Client: What is the target?

Consultant: A bacterial protein-N(pi)-phosphohistidine--D-fructose phosphotransferase, possibly just one domain of it. The site is mostly helical, with a short strand and loop residues alongside.

Client: The binder is an antibody Fv, with each chain numbered sequentially.

Target sequence: MYIVCVAACPTGVAHTYMAAEALEMVGRQRGHEVKVETQGGMGVENEITADDLARAGAVIIAADVAITGKERFDGMMKLECSVADPIKFGEAVFEAIEAEIANG

Starting binder: VH: QVQLQQSGAELVRPGTSVKMSCKAAGYNSTYYWMGWIKQRPGHGLEWIGDINPYDGDINYNEKFKVKATLTADTSSVTAYMQLSSLTSEDSAIYYCTREDSLEGLYWGQGTLVTVSA VL: DIVMTQSPSSLAMSVGQKVTLSCKSSQSLYRKSLKKNFLAWYQQKPGQSPKMLVYFASNRASGVPDRFIGSGSGTDFTLTISSVQAEDLADYFCQQSSPYSMTFGAGTKLELK

Predicted structure:
């Protein structure tokens, strides 16, 4: 499934990139195609586009702050968690969104 | 299936350093963290820290931040831990682990470190 | 830091008896976003590495006999062995996971009478 993600951390650029890498790698290991937008001190990187949203089956928001452009994801199957969650708990994050997809 | 092979027992003098290794065996195509845990009789299990061998990111338990140095070699899928300025309090079994948020920890066989004057 | 408190510290039982081990955490281990309690149970037999029995408080690990039953939520957790076998002689540890740390209980030693 194509899953789009946002990673955002107010205090640690490193945690944002760690979360993004974990989401990408664990998602691919579980058979998904994953794109991760990061929002941090360097602004928005790898931005999720309208074309991405048209393809996506679900969204994961791994953020410790309110993200920019959250309204883009209105009406989508969505998991919201801490930026820290995917770093060590990536399999649990994907298990959770996969369970929501199966029920939806 | 992942297996963890740790380096052999160490008998060392106070004030020296020791470096131990942990090699993941089996096909490895996945993102993971490798951790280290200290076990002494009467002191239970203490998490020292972990390292991601893919990108080199490290988390330390603050108690061990000066005592332990974690490194990794991504090409050989090997994690290392060096303990510095050894004292008798460092005599323990040191386990390496592979962390999995769905199946918990895979454990190595342990490395016994004995610090003796 | 999250403190893990186990009781009893030791217990002597006969084969076939029911055993209940307690684990309490100083903070809730429930993560609402993931709908999981991040609590695991490990068995350690003499001279061996710890082996996982239960993860997410109640999920039995692969290959673990049905007699091992994890339960509880939040701050109070139990491991039940419904009918103790001779091979169950071991130390039992609970463990919390958080994103940047983990903590273990002091353990419960299970002995046969």
């Amino acid at each position: 499934m194509y899953i789009v993600c946002v990673a955002a951390c107010p205090t640690g650029v490193a945690h944002t990139y760690m979360a993004a890498e974990a989401l990408e790698m664990v998602g691919r290991q579980r058979g998904h195609e994953v794109k991760v937008e990061t929002q941090g001190g360097m602004g928005v990187e790898n931005e999720i586009t309208a074309d991405d949203l048209a393809r996506a089956g679900a969204v994961i928001i791994a953020a410790d702050v309110a993200i920019t452009g959250k309204e883009r994801f209105d009406g989508m199957m969505k998991l919201e968690c801490s930026v820290a969650d995917p770093i060590k708990f990536g399999e649990a994050v994907f298990e959770a969104i996969e369970a929501e997809i199966a029920n939806g | 299936q992942v297996q963890l092979q740790q380096s052999g027992a160490e008998l060392v003098r106070p004030g020296t350093s020791v470096k131990m290794s942990c090699k993941a065996a089996g096909y490895n195509s996945t993102y993971y963290w490798m951790g280290w845990i200290k076990q002494r009789p009467g002191h239970g299990l203490e998490w020292i820290g972990d390292i991601n061998p893919y990108d080199g990111d490290i988390n330390y338990n603050e108690k061990f931040k000066v005592k332990a140095t974690l490194t990794a070699d991504t090409s050989s899928v090997t994690a290392y831990m060096q303990l510095s300025s050894l004292t008798s309090e460092d005599s323990a079994i040191y386990y390496c682990t592979r962390e999995d948020s769905l199946e918990g920890l895979y454990w190595g066989q342990g490395t016994l470190v004995t610090v003796s004057a | 830091d999250i403190v893990m408190t186990q009781s009893p510290s030791s217990l002597a039982m006969s084969v076939g008896q029911k055993v209940t081990l307690s684990c309490k955490s100083s903070q809730s281990l429930y993560r609402k976003s993931l709908k999981k309690n991040f609590l695991a149970w490990y068995q350690q037999k003499p001279g061996q590495s710890p082996k996982m029995l239960v993860y997410f408080a109640s999920n039995r690990a692969s290959g673990v006999p049905d007699r091992f039953i994890g339960s509880g939520s939040g701050t109070d957790f139990t491991l039940t062995i419904s009918s103790v076998q001779a091979e169950d002689l071991a130390d039992y540890f609970c463990q919390q996971s958080s994103p940047y740390s983990m903590t273990f209980g002091a353990g419960t030693k299970l002995e046969l009478k």

Consultant: I mark binder residues VH or VL; all others belong to the target. Every structure and outcome here is computed, so real binding may differ. Each step is compared with the parent sequence, the best design so far.

Client: Does VH Y54R + VL S97P cost us any binding?

Consultant: Yes, the predicted loss is large. In the parent, VH Y54 rests against E21 and VL S97 against F89, but the variant has no reliable placement. Proline may distort CDR-L3, though either change could be responsible.

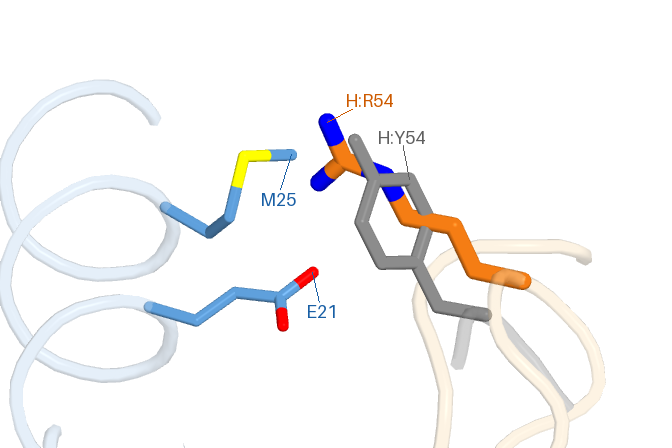
VH Y54R near E21 and M25, overlaid on the parent complex, with the old side chain gray, the new orange and target residues blue. Only one of the repeated predictions is pictured each time, with dashes for its possible hydrogen bonds; the description keeps to bonds found in a majority of the models.

Client: Is VL R31D an upgrade or a downgrade?

Consultant: A steep predicted downgrade. VL R31 forms a salt bridge with D85 and lies against F89. Aspartate probably turns that attraction into repulsion, and no convincing complex emerges.

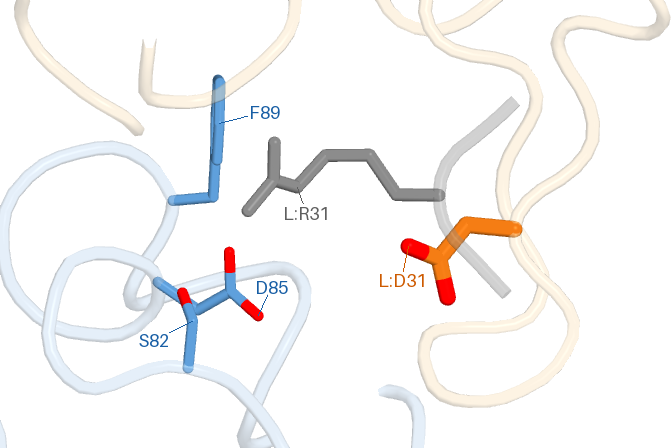
VL R31D with target S82, D85 and F89.

Client: Would VH S101V + VH L102K be a stronger or weaker candidate?

Consultant: Much weaker, by prediction. VH S101 touches F89 and hydrogen-bonds to the backbone of E91 and A92, while VH L102 covers E91, A92 and E95. The variant's position is uncertain; losing either the hydroxyl or the hydrophobic cover could matter.

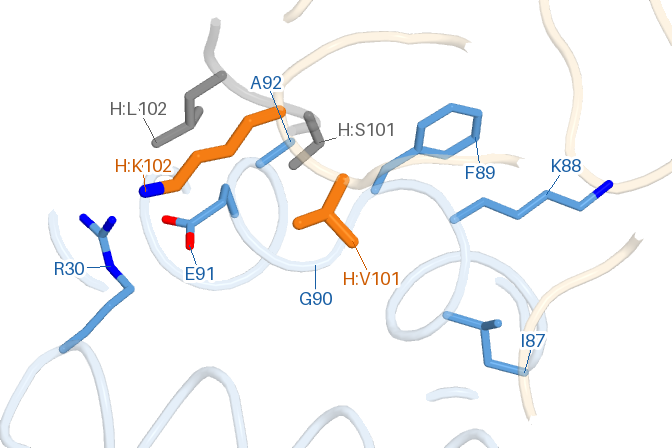
VH S101V + VH L102K near target F89, E91 and A92.

Client: Explain what VL P99I does to binding.

Consultant: It is expected to impair it severely. VL P99 sits against A84 and F89, and its backbone hydrogen-bonds to K88. Isoleucine gives no dependable fit, perhaps because proline's ring shapes the loop for these contacts.

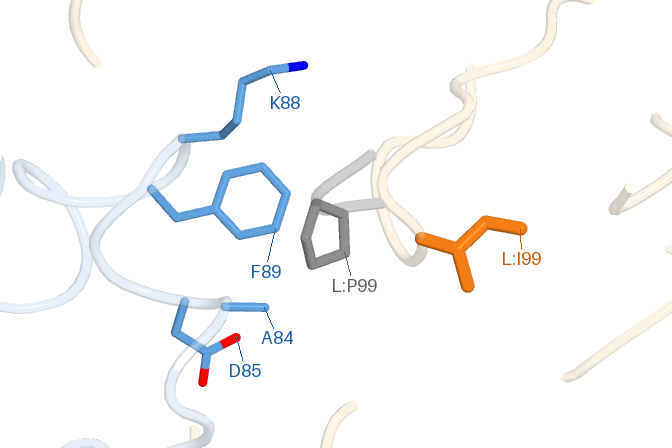
VL P99I overlaid on the parent complex, near target A84, K88 and F89.

Client: Does VH S101Y leave binding unchanged?

Consultant: No, predicted binding goes down. Tyrosine trades serine's F89 contact for M25 and V26, with backbone hydrogen bonds to G90 and E91. The binder shifts, gaining some contacts but losing others, including the bond from VH W33 to the I87 backbone. The ring may be too bulky for the original arrangement.

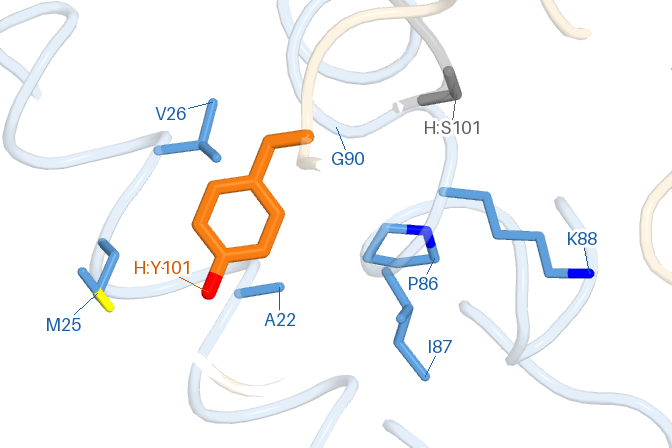
VH S101Y near target M25, V26 and G90, with the parent overlaid on the new complex.

Client: Is there a binding cost to VH Y54G + VL S98G?

Consultant: Yes, a heavy predicted one, with no trustworthy complex. VH Y54 has its E21 contact to lose, whereas VL S98 only grazes F89. Glycines could also loosen both loops, so the cause stays open.

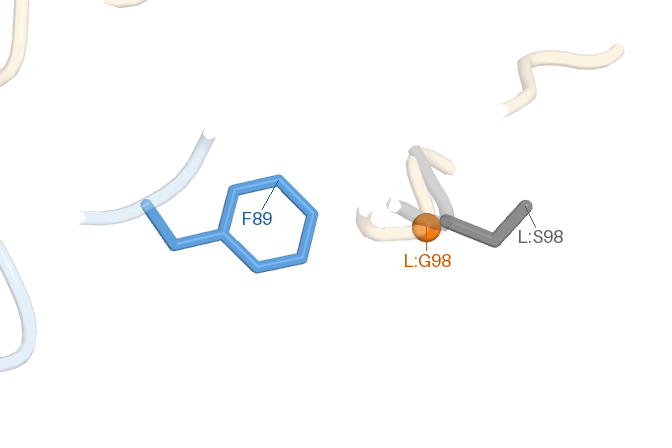
VL S98G overlaid on the parent complex, beside target F89.

Client: Upgrade or downgrade for VL S33A?

Consultant: A predicted upgrade, so it enters the parent sequence. Alanine keeps serine's contact with C81 but gives up its hydrogen bond to D85. Elsewhere, VH D100 moves away from the like-charged E91, while VH D57 approaches E21. These contacts do not clearly explain the gain.

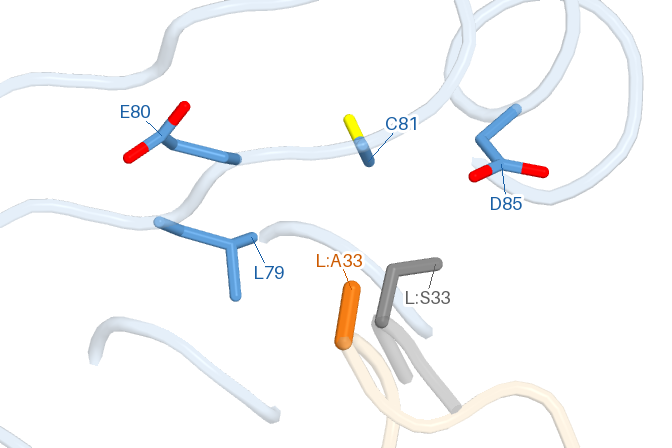
VL S33A with target C81 and D85.

Client: Is VH W33M + VL S97V stronger or weaker?

Consultant: It is predicted to be far weaker. VH W33 spans M18, I87 and K88 and hydrogen-bonds to the I87 backbone; VL S97 meets F89. The variant finds no clear placement. Methionine lacks tryptophan's broad ring and NH donor, but the valine may contribute too.

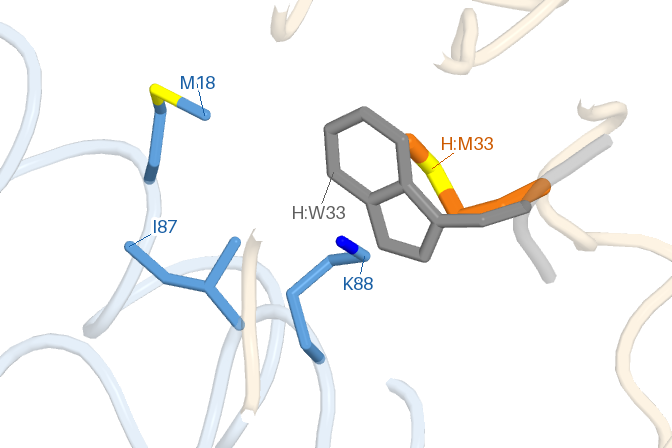
VH W33M overlaid on the parent complex, near target M18, I87 and K88.

Client: What does VH W33F alone do?

Consultant: It sharply impairs modelled binding. Phenylalanine touches H15 in place of tryptophan's partners, and VH Y54 loses E21 and M25. An aromatic ring alone seems insufficient: the indole's size, its hydrogen bond, or both probably matter.

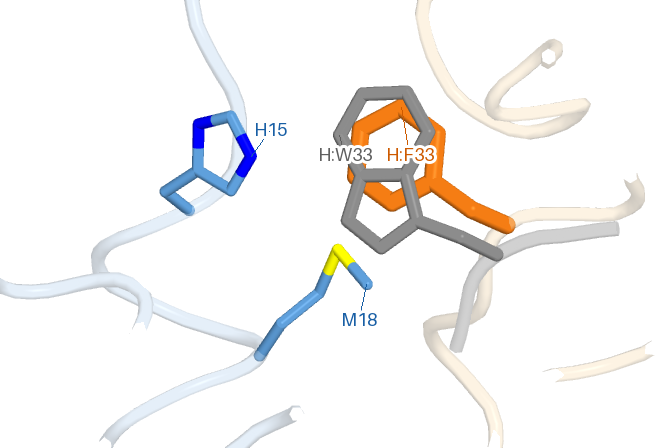
VH W33F near target H15 and M18, with the parent overlaid on the new complex.

Client: Is binding unchanged with VL R31K + VL P99I?

Consultant: No, it falls a long way in the prediction, leaving no credible complex. Lysine keeps the charge that VL R31 offers D85, but VL P99I again removes the proline beside A84 and F89. That change is damaging alone, so we learn little about lysine.

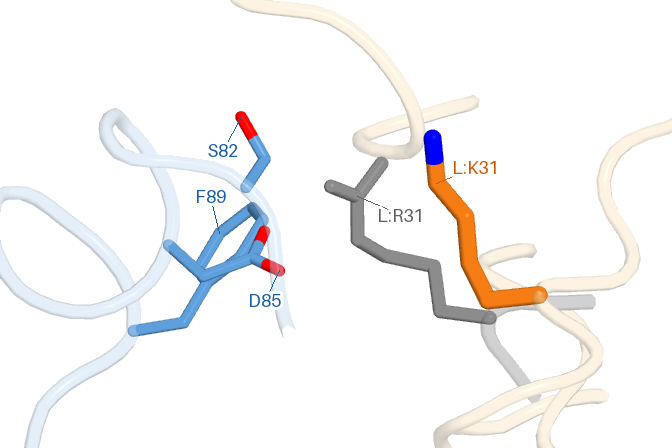
VL R31K overlaid on the parent complex, near target S82, D85 and F89.

Client: Does VH D57F + VL S97K cost us anything?

Consultant: No, it gains predicted binding, and both changes are carried forward. VH F57 keeps the M18 contact without placing a negative charge near E21, and VL K97 touches F89 as serine does. Less repulsion is a plausible reason, but neither change is isolated.

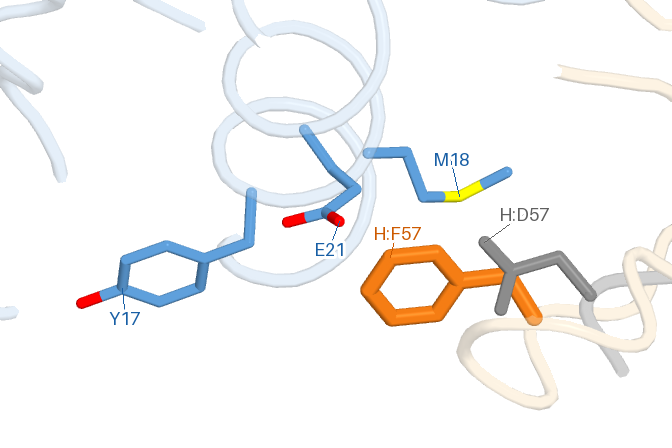
VH D57F with target Y17, M18 and E21.

Client: Is VH Y31V + VL L34S an upgrade or a downgrade?

Consultant: A major predicted downgrade. VH Y31 covers E21, A22, M25 and V26, while VL L34 covers D85, F89, A92 and V93. With both shortened, the binder has no well-defined position. Lost hydrophobic packing is likely, in either place or both.

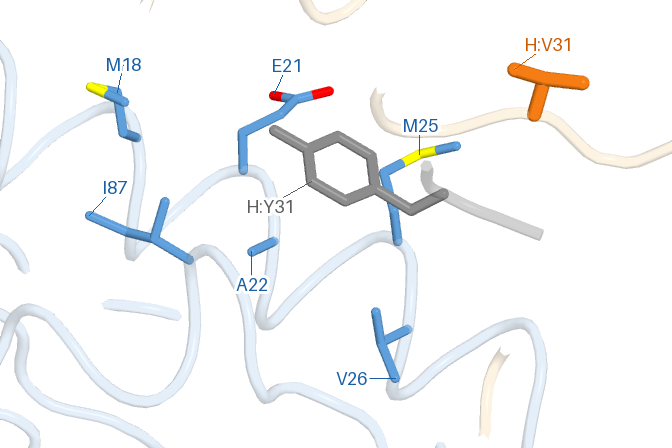
VH Y31V overlaid on the parent complex, near target A22, M25 and V26.

Client: Would VH D55L be stronger or weaker?

Consultant: Stronger, the prediction suggests, and it joins the parent sequence. Aspartate sits near the like-charged E21, whereas leucine nestles against E21, A22 and M25. VH Y31 gives up A22 but gains hydrogen bonds to the backbone of P86, I87 and K88. Replacing repulsion with packing probably helps.

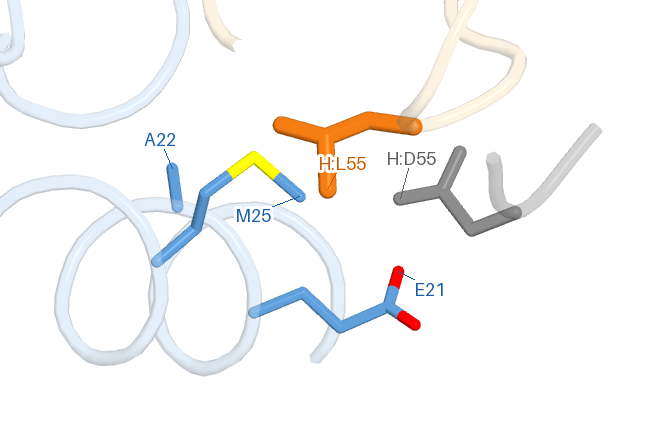
VH D55L with target E21, A22 and M25.

Client: Explain the effect of VL A33F.

Consultant: It leaves predicted binding about the same, so alanine stays. Phenylalanine reaches beyond C81 to D85, A92 and V93. However, VL L34 loses F89 and V93, and VL K36 loses its salt bridge with E95, so gains and losses may cancel.

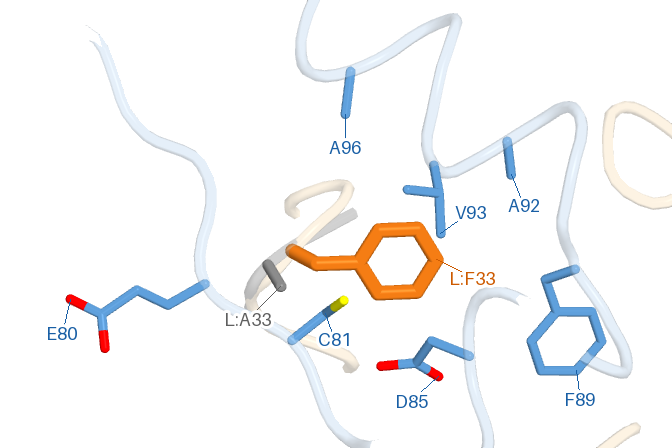
VL A33F with target C81, D85, A92 and V93.

Client: Does VL Y100S leave binding unchanged?

Consultant: Yes, roughly, in the model, and the parent stands. Tyrosine leans on H15 and A84, while serine makes no lasting contact. That packing apparently contributes little.

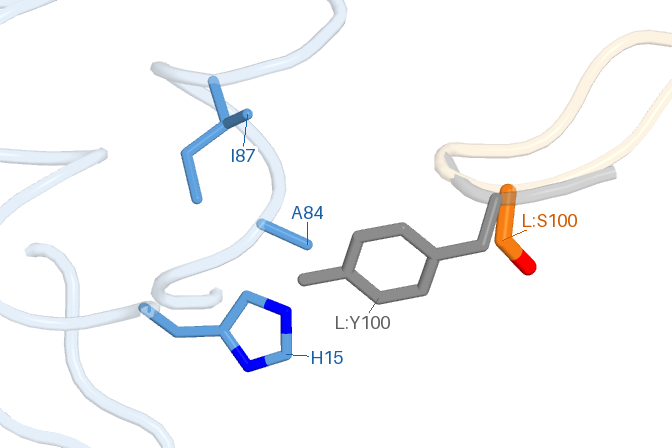
VL Y100S with target H15, A84 and I87.

Client: Do we lose any binding with VL F38W?

Consultant: No, predicted binding holds, but the change is not kept. Tryptophan retains phenylalanine's F89 contact and adds A92. There seems to be room for the larger ring, with no clear benefit.

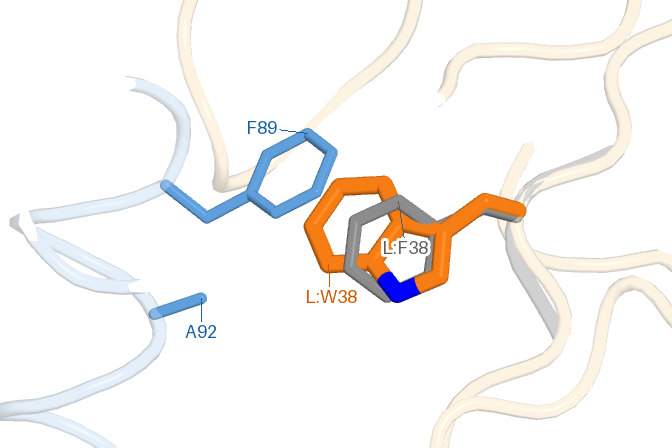
VL F38W with target F89 and A92.

Client: And is VL K35R an upgrade or a downgrade?

Consultant: Neither; it is a predicted sideways move, so lysine remains. Both residues form a salt bridge with E100, which suggests either positive side chain serves.

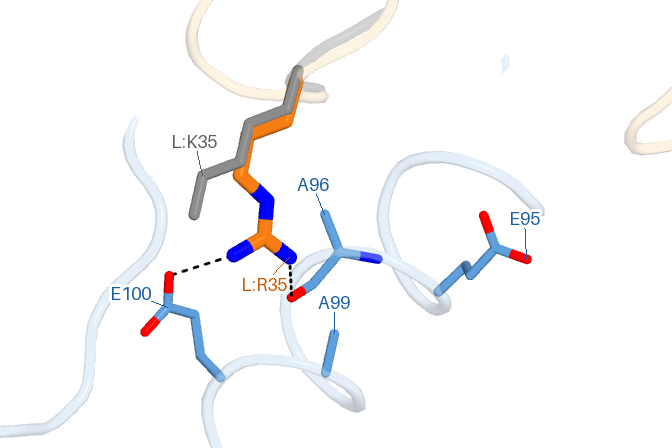
VL K35R with target E95, A96 and E100.

Client: Which design is best overall?

Consultant: The one carrying VH D55L + VH D57F + VL S33A + VL S97K. Its interface is modelled with confidence, and it is predicted to bind far better than the start.

Final binder: VH: QVQLQQSGAELVRPGTSVKMSCKAAGYNSTYYWMGWIKQRPGHGLEWIGDINPYLGFINYNEKFKVKATLTADTSSVTAYMQLSSLTSEDSAIYYCTREDSLEGLYWGQGTLVTVSA VL: DIVMTQSPSSLAMSVGQKVTLSCKSSQSLYRKALKKNFLAWYQQKPGQSPKMLVYFASNRASGVPDRFIGSGSGTDFTLTISSVQAEDLADYFCQQKSPYSMTFGAGTKLELK

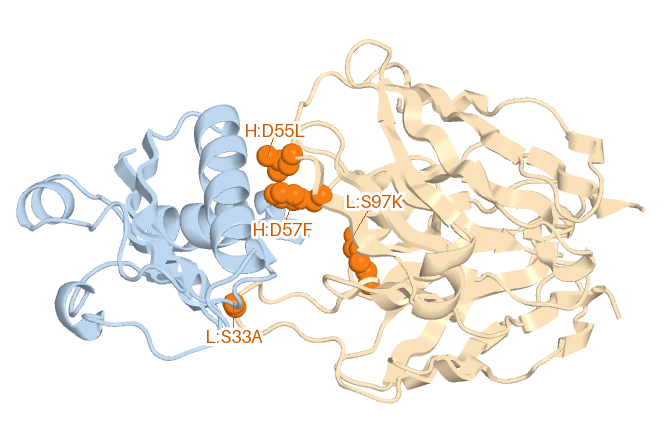
The final complex, with the target pale blue, the binder pale orange and the changed side chains as orange spheres.

Client: So what does this target want from a binder?

Consultant: The predictions favor hydrophobic cover over the helix bearing M18, A22 and M25, supplied by VH Y31, L55 and F57, rather than acidic side chains beside E21. Around I87 and K88, they favor tryptophan at VH 33, with its hydrogen bond to the target backbone. F89 is a hub, surrounded by VL R31, L34, F38, K97 and P99, where the arginine and proline have the clearest individual support.

The favored design also pairs opposite charges: VL R31 with D85, VL K36 with E95, VL K35 with E100, and VH D50 with K88. Alanine suffices at VL 33, and VL 35, 38 and 100 tolerate the alternatives tried. The predictions argue against an acid facing D85, a smaller ring at VH 33, a bulky tyrosine at VH 101, and isoleucine in place of VL P99.